# A nanobody interface with a PemK/MazF family toxin

The target was a bacterial type II toxin-antitoxin system PemK/MazF family toxin.

Target sequence: MRRIVRGEVWIVDLGYQGKIRPCVVISQEPEDIDRDLRTVAPFTTQPRRSRFEVPLDVPALSREKSVVDAQNLMTTTSSKFLRKVGRLSGVQLDEVCAAARAWLEL

Starting nanobody sequence: QVQLVESGGALVQPGGSLRLSCAASGFTVSDYLMRWYRQAPGKEREWVAYIFEDGGKTSYEDSVKGRFTISRDDARNTVYLQMNSLKPEDTAVYYCAKDGWGGDGYTPDSWGQGTQVTVSS

All structures here were predicted, and every binding outcome was computed from their interfaces rather than measured.

## CDR2 and the surface around target Ile20

Trial 1 made the swap Ser59Tyr in the binder's CDR2 (numbering is sequential along each chain), where serine had formed a hydrogen bond with target Asp13. Computed binding went down relative to the starting design. The variant could not be placed reliably on the target, possibly because tyrosine was too bulky for this small polar site.

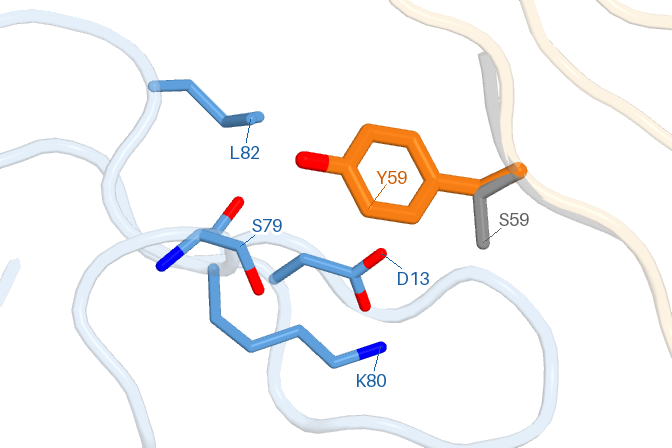
Binder swap Ser59Tyr laid onto the earlier pose, with the old side chain in gray, the new one in orange, and target Asp13, Ser79, Lys80 and Leu82 in blue. These views use one predicted model apiece and draw its polar contacts as dashes; the text counts only contacts that most of the models share.

Trial 2 combined Phe52Ile, Asp54Glu and Tyr106Leu. Binder Phe52 had rested against target Leu82 and Arg83, and Tyr106 against target Ile20, while Asp54 had no consistent partner. The variant underperformed the starting design in silico. Its binding geometry was uncertain; losing two aromatic rings may have cost packing, but no swap was isolated.

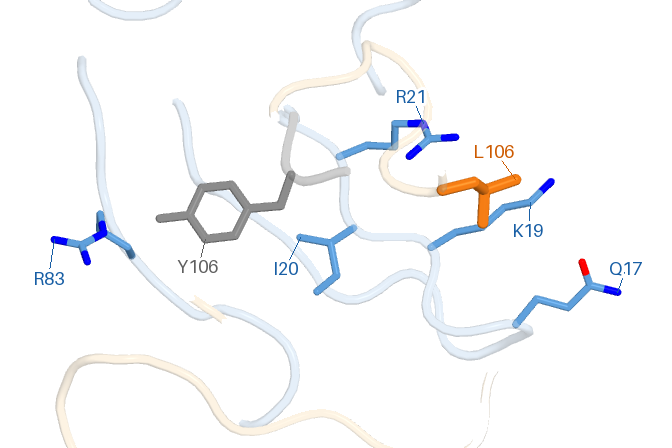
Binder swap Tyr106Leu laid onto the earlier pose, with target Gln17, Ile20, Arg21 and Arg83.

Trial 3 paired Asp104Thr with Tyr106Trp in CDR3. Binder Asp104 had contacted target Thr45 and formed a salt bridge with target Arg21, and Tyr106 had covered target Ile20. The pair was predicted to impair binding. No dependable pose emerged, so the lost charge and the larger ring both remained possible causes.

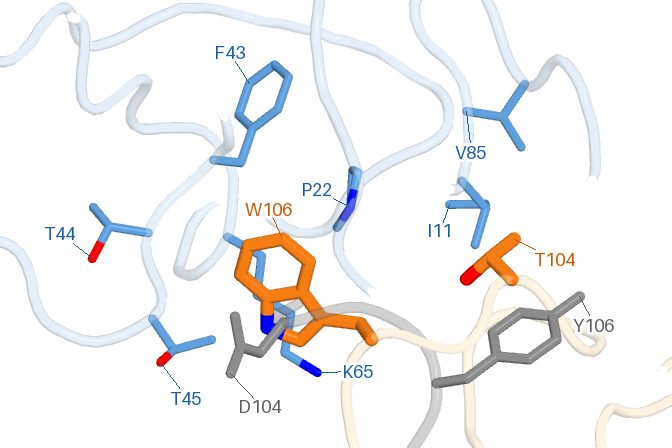
Binder swaps Tyr106Trp and Asp104Thr, with target Ile11, Pro22, Phe43 and Thr45.

Trial 4 tested Arg35Thr alone, replacing a CDR1 arginine that donated a hydrogen bond to the backbone of target Gly18. The swap was computed to be unfavorable, and the starting sequence remained the best design so far. The new contacts could not be assigned, but threonine was probably too short to reach that backbone.

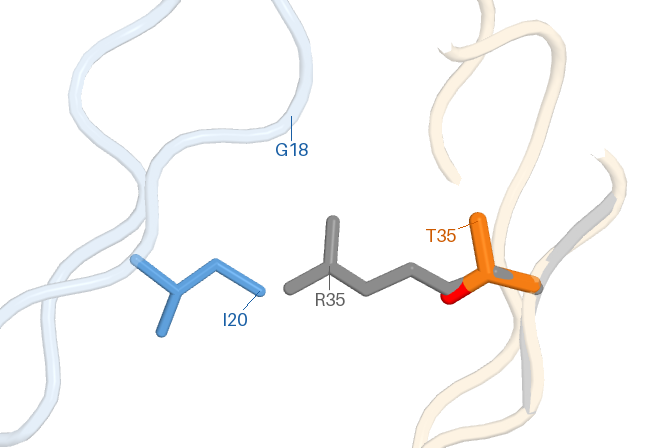
Binder swap Arg35Thr laid onto the earlier pose, with target Gly18 and Ile20.

## The CDR3 loop and the polar contacts of CDR2

Trial 5 introduced Gly102Thr at a CDR3 glycine that had only grazed target Leu61. Computed binding went up sharply, and the variant became the best design so far. The contacts did not explain the gain: Thr102 had no stable target partner, and binder Asp104 lost its packing against target Thr45. One possibility is that threonine, being less flexible than glycine, steadied a useful loop shape.

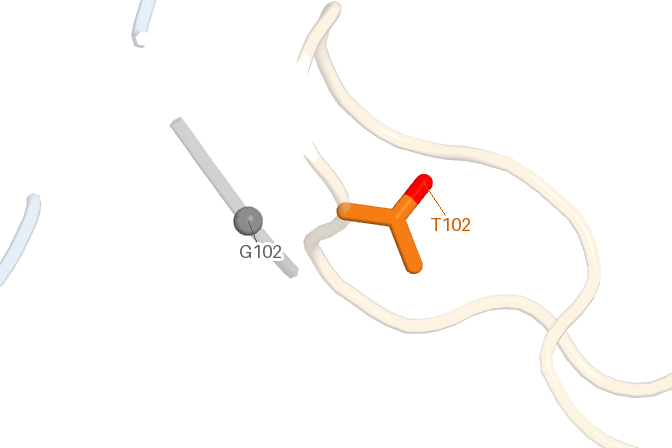
Binder swap Gly102Thr, with the old binder laid onto the new pose and no target residue near enough to be drawn.

Trial 6 added Asp54Glu and Ser59Asn. In the Thr102 design, binder Asp54 had formed a salt bridge with target Arg83, whereas Ser59 only brushed target Asp13. The variant was expected to be a stronger binder, and both swaps were carried forward. Glu54 kept the salt bridge and also lay against target Arg83, while Asn59 hydrogen-bonded to target Asp13. Elsewhere, binder Lys57 gained a hydrogen bond to the backbone of target Ser79, and binder Asp104 again met target Thr45. The slightly longer side chains may have reached their partners more easily, although their contributions could not be separated.

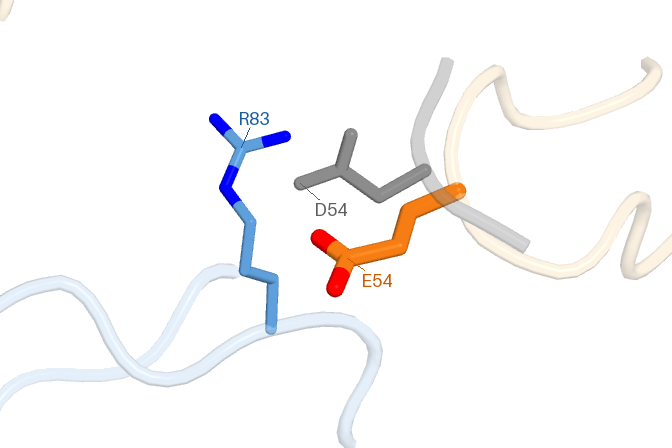
Binder swap Asp54Glu, with target Arg83.

Trial 7 removed a hydroxyl group through Tyr106Phe. In the best design so far, binder Tyr106 sat against target Ile11 and Ile20, shared a backbone hydrogen bond with the latter, and hydrogen-bonded to target Arg83. The swap was predicted to impair binding severely. No reliable pose was found. Because phenylalanine retains the ring, the result suggested that the hydroxyl mattered, probably through its bond to target Arg83.

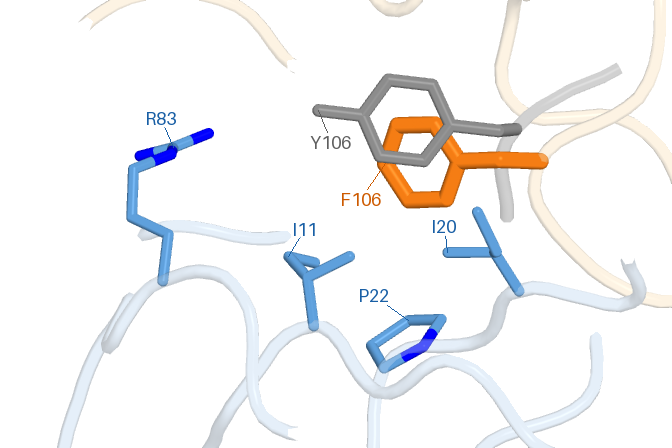
Binder swap Tyr106Phe, with target Ile11, Ile20, Pro22 and Arg83.

Trial 8 combined Glu53Pro, Asn59Ser and Trp101Leu. Binder Glu53 had formed a salt bridge with target Arg83, Asn59 had bonded to target Asp13, and Trp101 had covered target Ile11, Pro22 and Leu61. Computed binding went down. Neither Pro53 nor Leu101 held a lasting contact, and Ser59 scarcely reached target Asp13, although binder Asp104 gained a backbone hydrogen bond to target Arg21. That gain apparently did not offset the polar and hydrophobic losses.

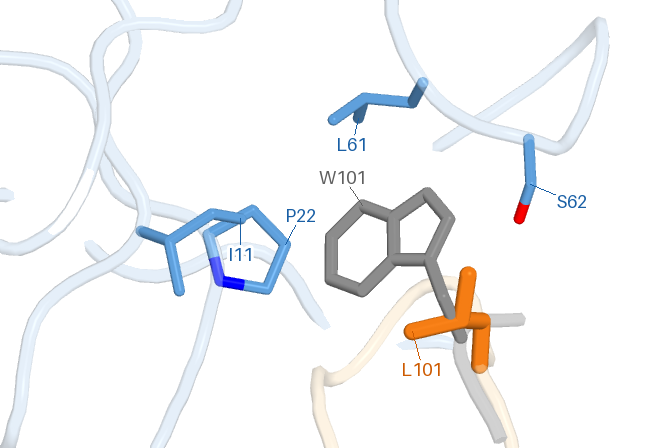
Binder swap Trp101Leu, with target Ile11, Pro22, Leu61 and Ser62.

## The binder's aromatic residues and Arg35

Trial 9 joined Arg35Phe with Tyr106Trp, replacing the binder's hydrogen-bond partners for target Gly18 and Arg83, respectively. The variant was expected to be a much weaker binder than the best design so far. Its placement was unresolved. Phenylalanine has no side-chain donor and tryptophan lacks tyrosine's hydroxyl, so either swap could have removed a polar anchor.

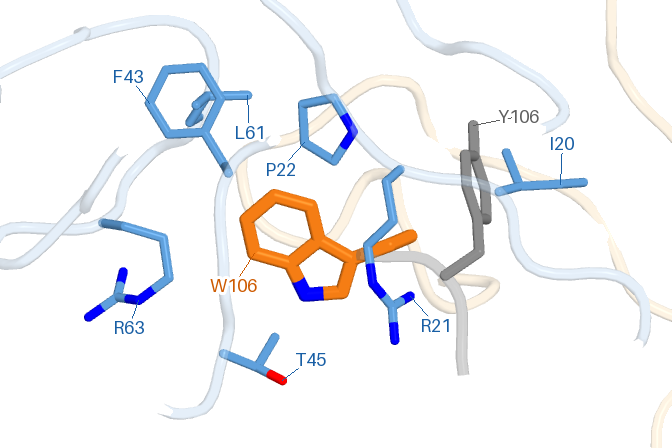
Binder swap Tyr106Trp, with target Ile20, Arg21, Pro22 and Leu61.

Trial 10 tested Phe52Met alone, at a CDR2 ring that had nestled against target Ile11, Leu82 and Arg83. The swap was computed to be highly unfavorable. Of those partners, methionine retained only Leu82. Packing was also lost between binder Leu33 and target Ile20, and between binder Glu54 and target Arg83. A flat, rigid ring probably seated this part of the interface in a way that a flexible chain could not.

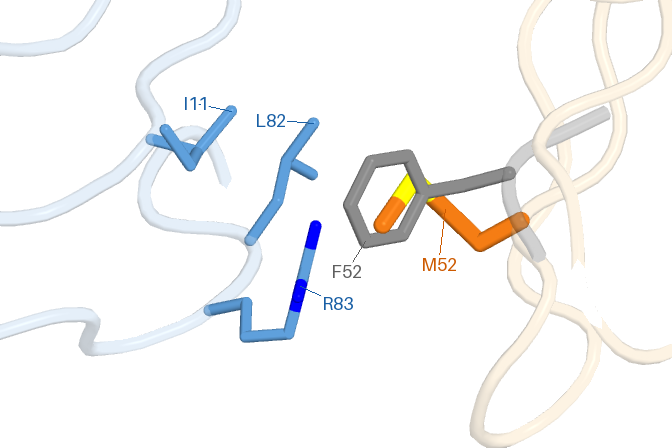
Binder swap Phe52Met, with target Ile11, Leu82 and Arg83.

Trial 11 comprised Arg35Gln, Thr102Tyr and Asp104Trp. Binder Arg35 had bonded to target Gly18, Thr102 had no regular partner, and Asp104 had leaned on target Thr45. The variant underperformed in silico by a wide margin. Gln35 made no persistent contact, Tyr102 skimmed target Ser62, and Trp104 simply kept the contact with target Thr45. The added rings thus found little new surface, while the lost hydrogen bond or an altered loop shape may have done the damage.

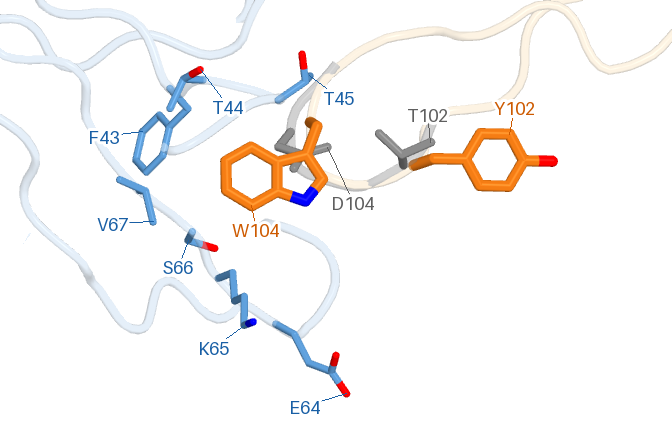
Binder swaps Asp104Trp and Thr102Tyr, with target Phe43, Thr44, Thr45 and Lys65.

Trial 12 made Phe52Leu and Lys57Ser. Binder Phe52 had spanned target Ile11, Leu82 and Arg83. Binder Lys57 had touched target Leu82 and bonded to the backbone of target Ser79, but also lay near the like charge of target Arg2. Computed binding went down steeply. No trustworthy complex was obtained, and any relief of charge repulsion was presumably outweighed by losing the ring, the lysine's contacts, or both.

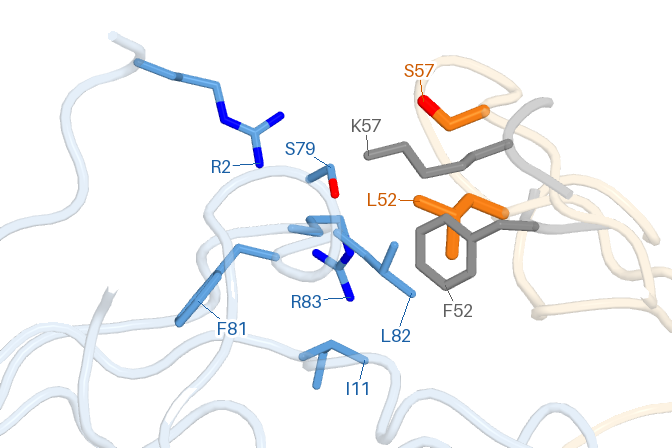
Binder swaps Phe52Leu and Lys57Ser, with target Arg2, Ile11, Ser79, Leu82 and Arg83.

## CDR3 and its neighboring loops

Trial 13 combined Glu53Asn, Gly103Leu and Tyr106Leu. Binder Glu53 and Tyr106 had both engaged target Arg83, the tyrosine also covering target Ile11 and Ile20, while Gly103 had lightly touched target Leu61 and Ser62. The set was predicted to impair binding. Leu103 gained packing and a backbone hydrogen bond with target Thr45, and binder Asp104 gained a backbone hydrogen bond to target Arg21. However, Asn53 hardly reached target Arg83, and Leu106 kept only its packing against target Ile20. The looser hold around Arg83 plausibly outweighed the additions.

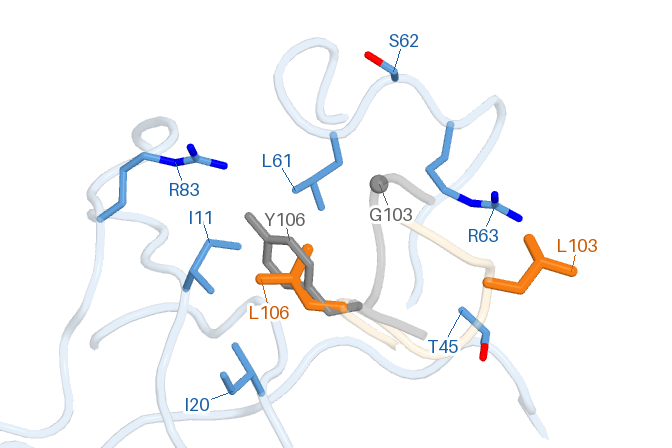
Binder swaps Tyr106Leu and Gly103Leu, with target Ile11, Ile20, Thr45, Leu61 and Arg83.

Trial 14 introduced Arg35Lys, Gly105Arg and Tyr106Leu. Binder Arg35 and Tyr106 had supplied hydrogen bonds to target Gly18 and Arg83, and Gly105 had made marginal contact with target Ile20, Arg21 and Pro22. The combination was computed to be strongly unfavorable. The pose was too uncertain to interpret, though disrupted hydrogen bonds or a new positive charge near target Arg21 could have contributed.

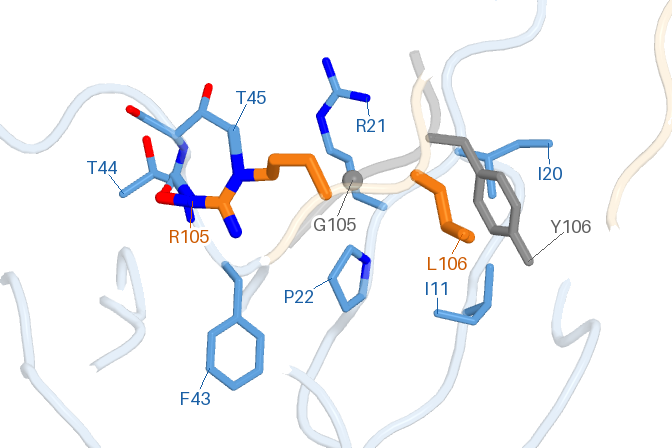
Binder swaps Tyr106Leu and Gly105Arg, with target Ile11, Ile20, Arg21, Pro22 and Thr45.

Trial 15 brought together Leu33Pro, Phe52Leu and Thr102Val. Binder Leu33 in CDR1 had rested on target Ile20 and Phe52 on target Ile11, Leu82 and Arg83, whereas Thr102 had no fixed partner. The variant was expected to be a far weaker binder. Pro33 lost its contact, and Leu52 reached only target Leu82. Val102 met target Ile11, but binder Trp101 came away from target Ile11, Pro22 and Leu61. New packing between binder Tyr50 and target Gly18, and a backbone hydrogen bond from binder Gly105 to target Arg21, seemed insufficient to replace so much hydrophobic contact.

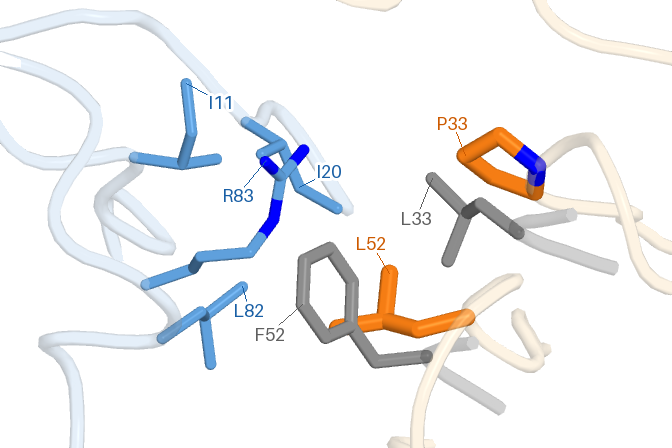
Binder swaps Phe52Leu and Leu33Pro, with target Ile11, Ile20, Leu82 and Arg83.

Trial 16 combined Glu54Asp, Trp101Leu and Gly105Met. Binder Glu54 had formed a salt bridge with target Arg83, Trp101 had covered target Ile11, Pro22 and Leu61, and Gly105 had grazed target Ile20, Arg21 and Pro22. The variant outperformed the best design so far in silico, and all three swaps were kept. Asp54 still lay against target Arg83 but lacked the salt bridge, and Leu101 had no stable partner. Met105 settled against target Pro22, Thr45 and Leu61 and made a backbone hydrogen bond to target Arg21. Methionine may have taken over surface vacated by tryptophan, which would explain the contrast with trial 8, but it was never tested alone.

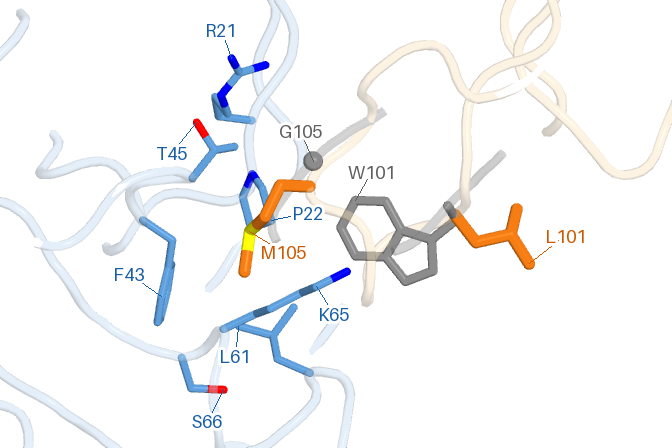
Binder swaps Gly105Met and Trp101Leu, with target Arg21, Pro22, Thr45 and Leu61.

Trial 17 applied Arg35Thr to this updated design, in which the binder's arginine still bonded to the backbone of target Gly18. Computed binding went down markedly, and the swap was discarded. As in trial 4, no credible pose emerged, suggesting that the changes in CDR2 and CDR3 had not made the arginine dispensable.

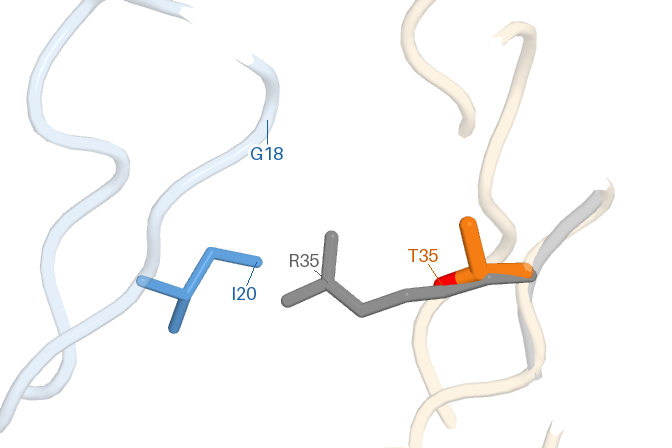
Binder swap Arg35Thr laid onto the preceding design's pose, with target Gly18 and Ile20.

## The whole interface

The best design overall came from trial 16 and differed from the start by Ser59Asn, Trp101Leu, Gly102Thr and Gly105Met, position 54 having returned to aspartate. Its interface was predicted with confidence, and it was expected to be a much stronger binder than the starting nanobody.

Final nanobody sequence: QVQLVESGGALVQPGGSLRLSCAASGFTVSDYLMRWYRQAPGKEREWVAYIFEDGGKTNYEDSVKGRFTISRDDARNTVYLQMNSLKPEDTAVYYCAKDGLTGDMYTPDSWGQGTQVTVSS

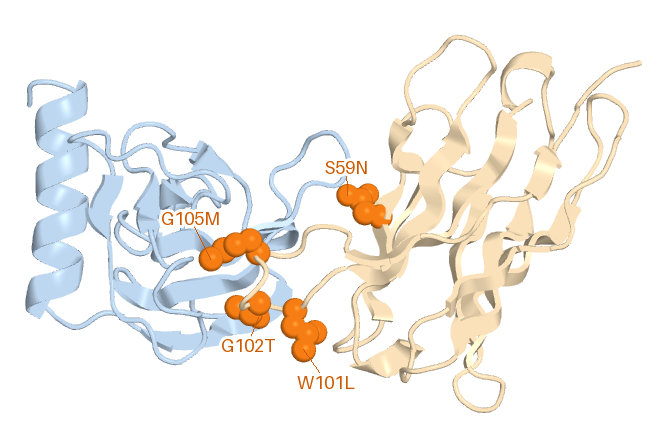
The final complex, with the target in pale blue, the binder in pale orange, and side chains that differ from the start as orange spheres.

The predictions most clearly favored keeping three binder residues, each tested by a single swap. Position 35 called for arginine, a long donor reaching the backbone of target Gly18. Position 52 called for a phenylalanine ring across target Ile11, Leu82 and Arg83. Position 106 called for tyrosine, which both covered target Ile11 and Ile20 and hydrogen-bonded to target Arg83. Threonine was also strongly favored over glycine at binder position 102, for reasons the contacts did not reveal.

Combined swaps gave more tentative support to binder Met105 as a hydrophobic cover for target Pro22, Thr45 and Leu61, acidic Glu53 beside target Arg83, Lys57 reaching target Ser79, and small, polar Asn59 facing target Asp13. Either acidic residue was accommodated at binder position 54. Binder Leu33, Trp47 and Tyr50 completed the surface over target Asp13, Gln17, Gly18 and Ile20, although Trp47 and Tyr50 were never varied.

The predictions argued against shortening binder Arg35, placing aliphatic side chains at position 52, removing the hydroxyl at 106, putting a bulky ring at 59 and, less certainly, giving up Trp101 without covering target Pro22 and Leu61 in another way.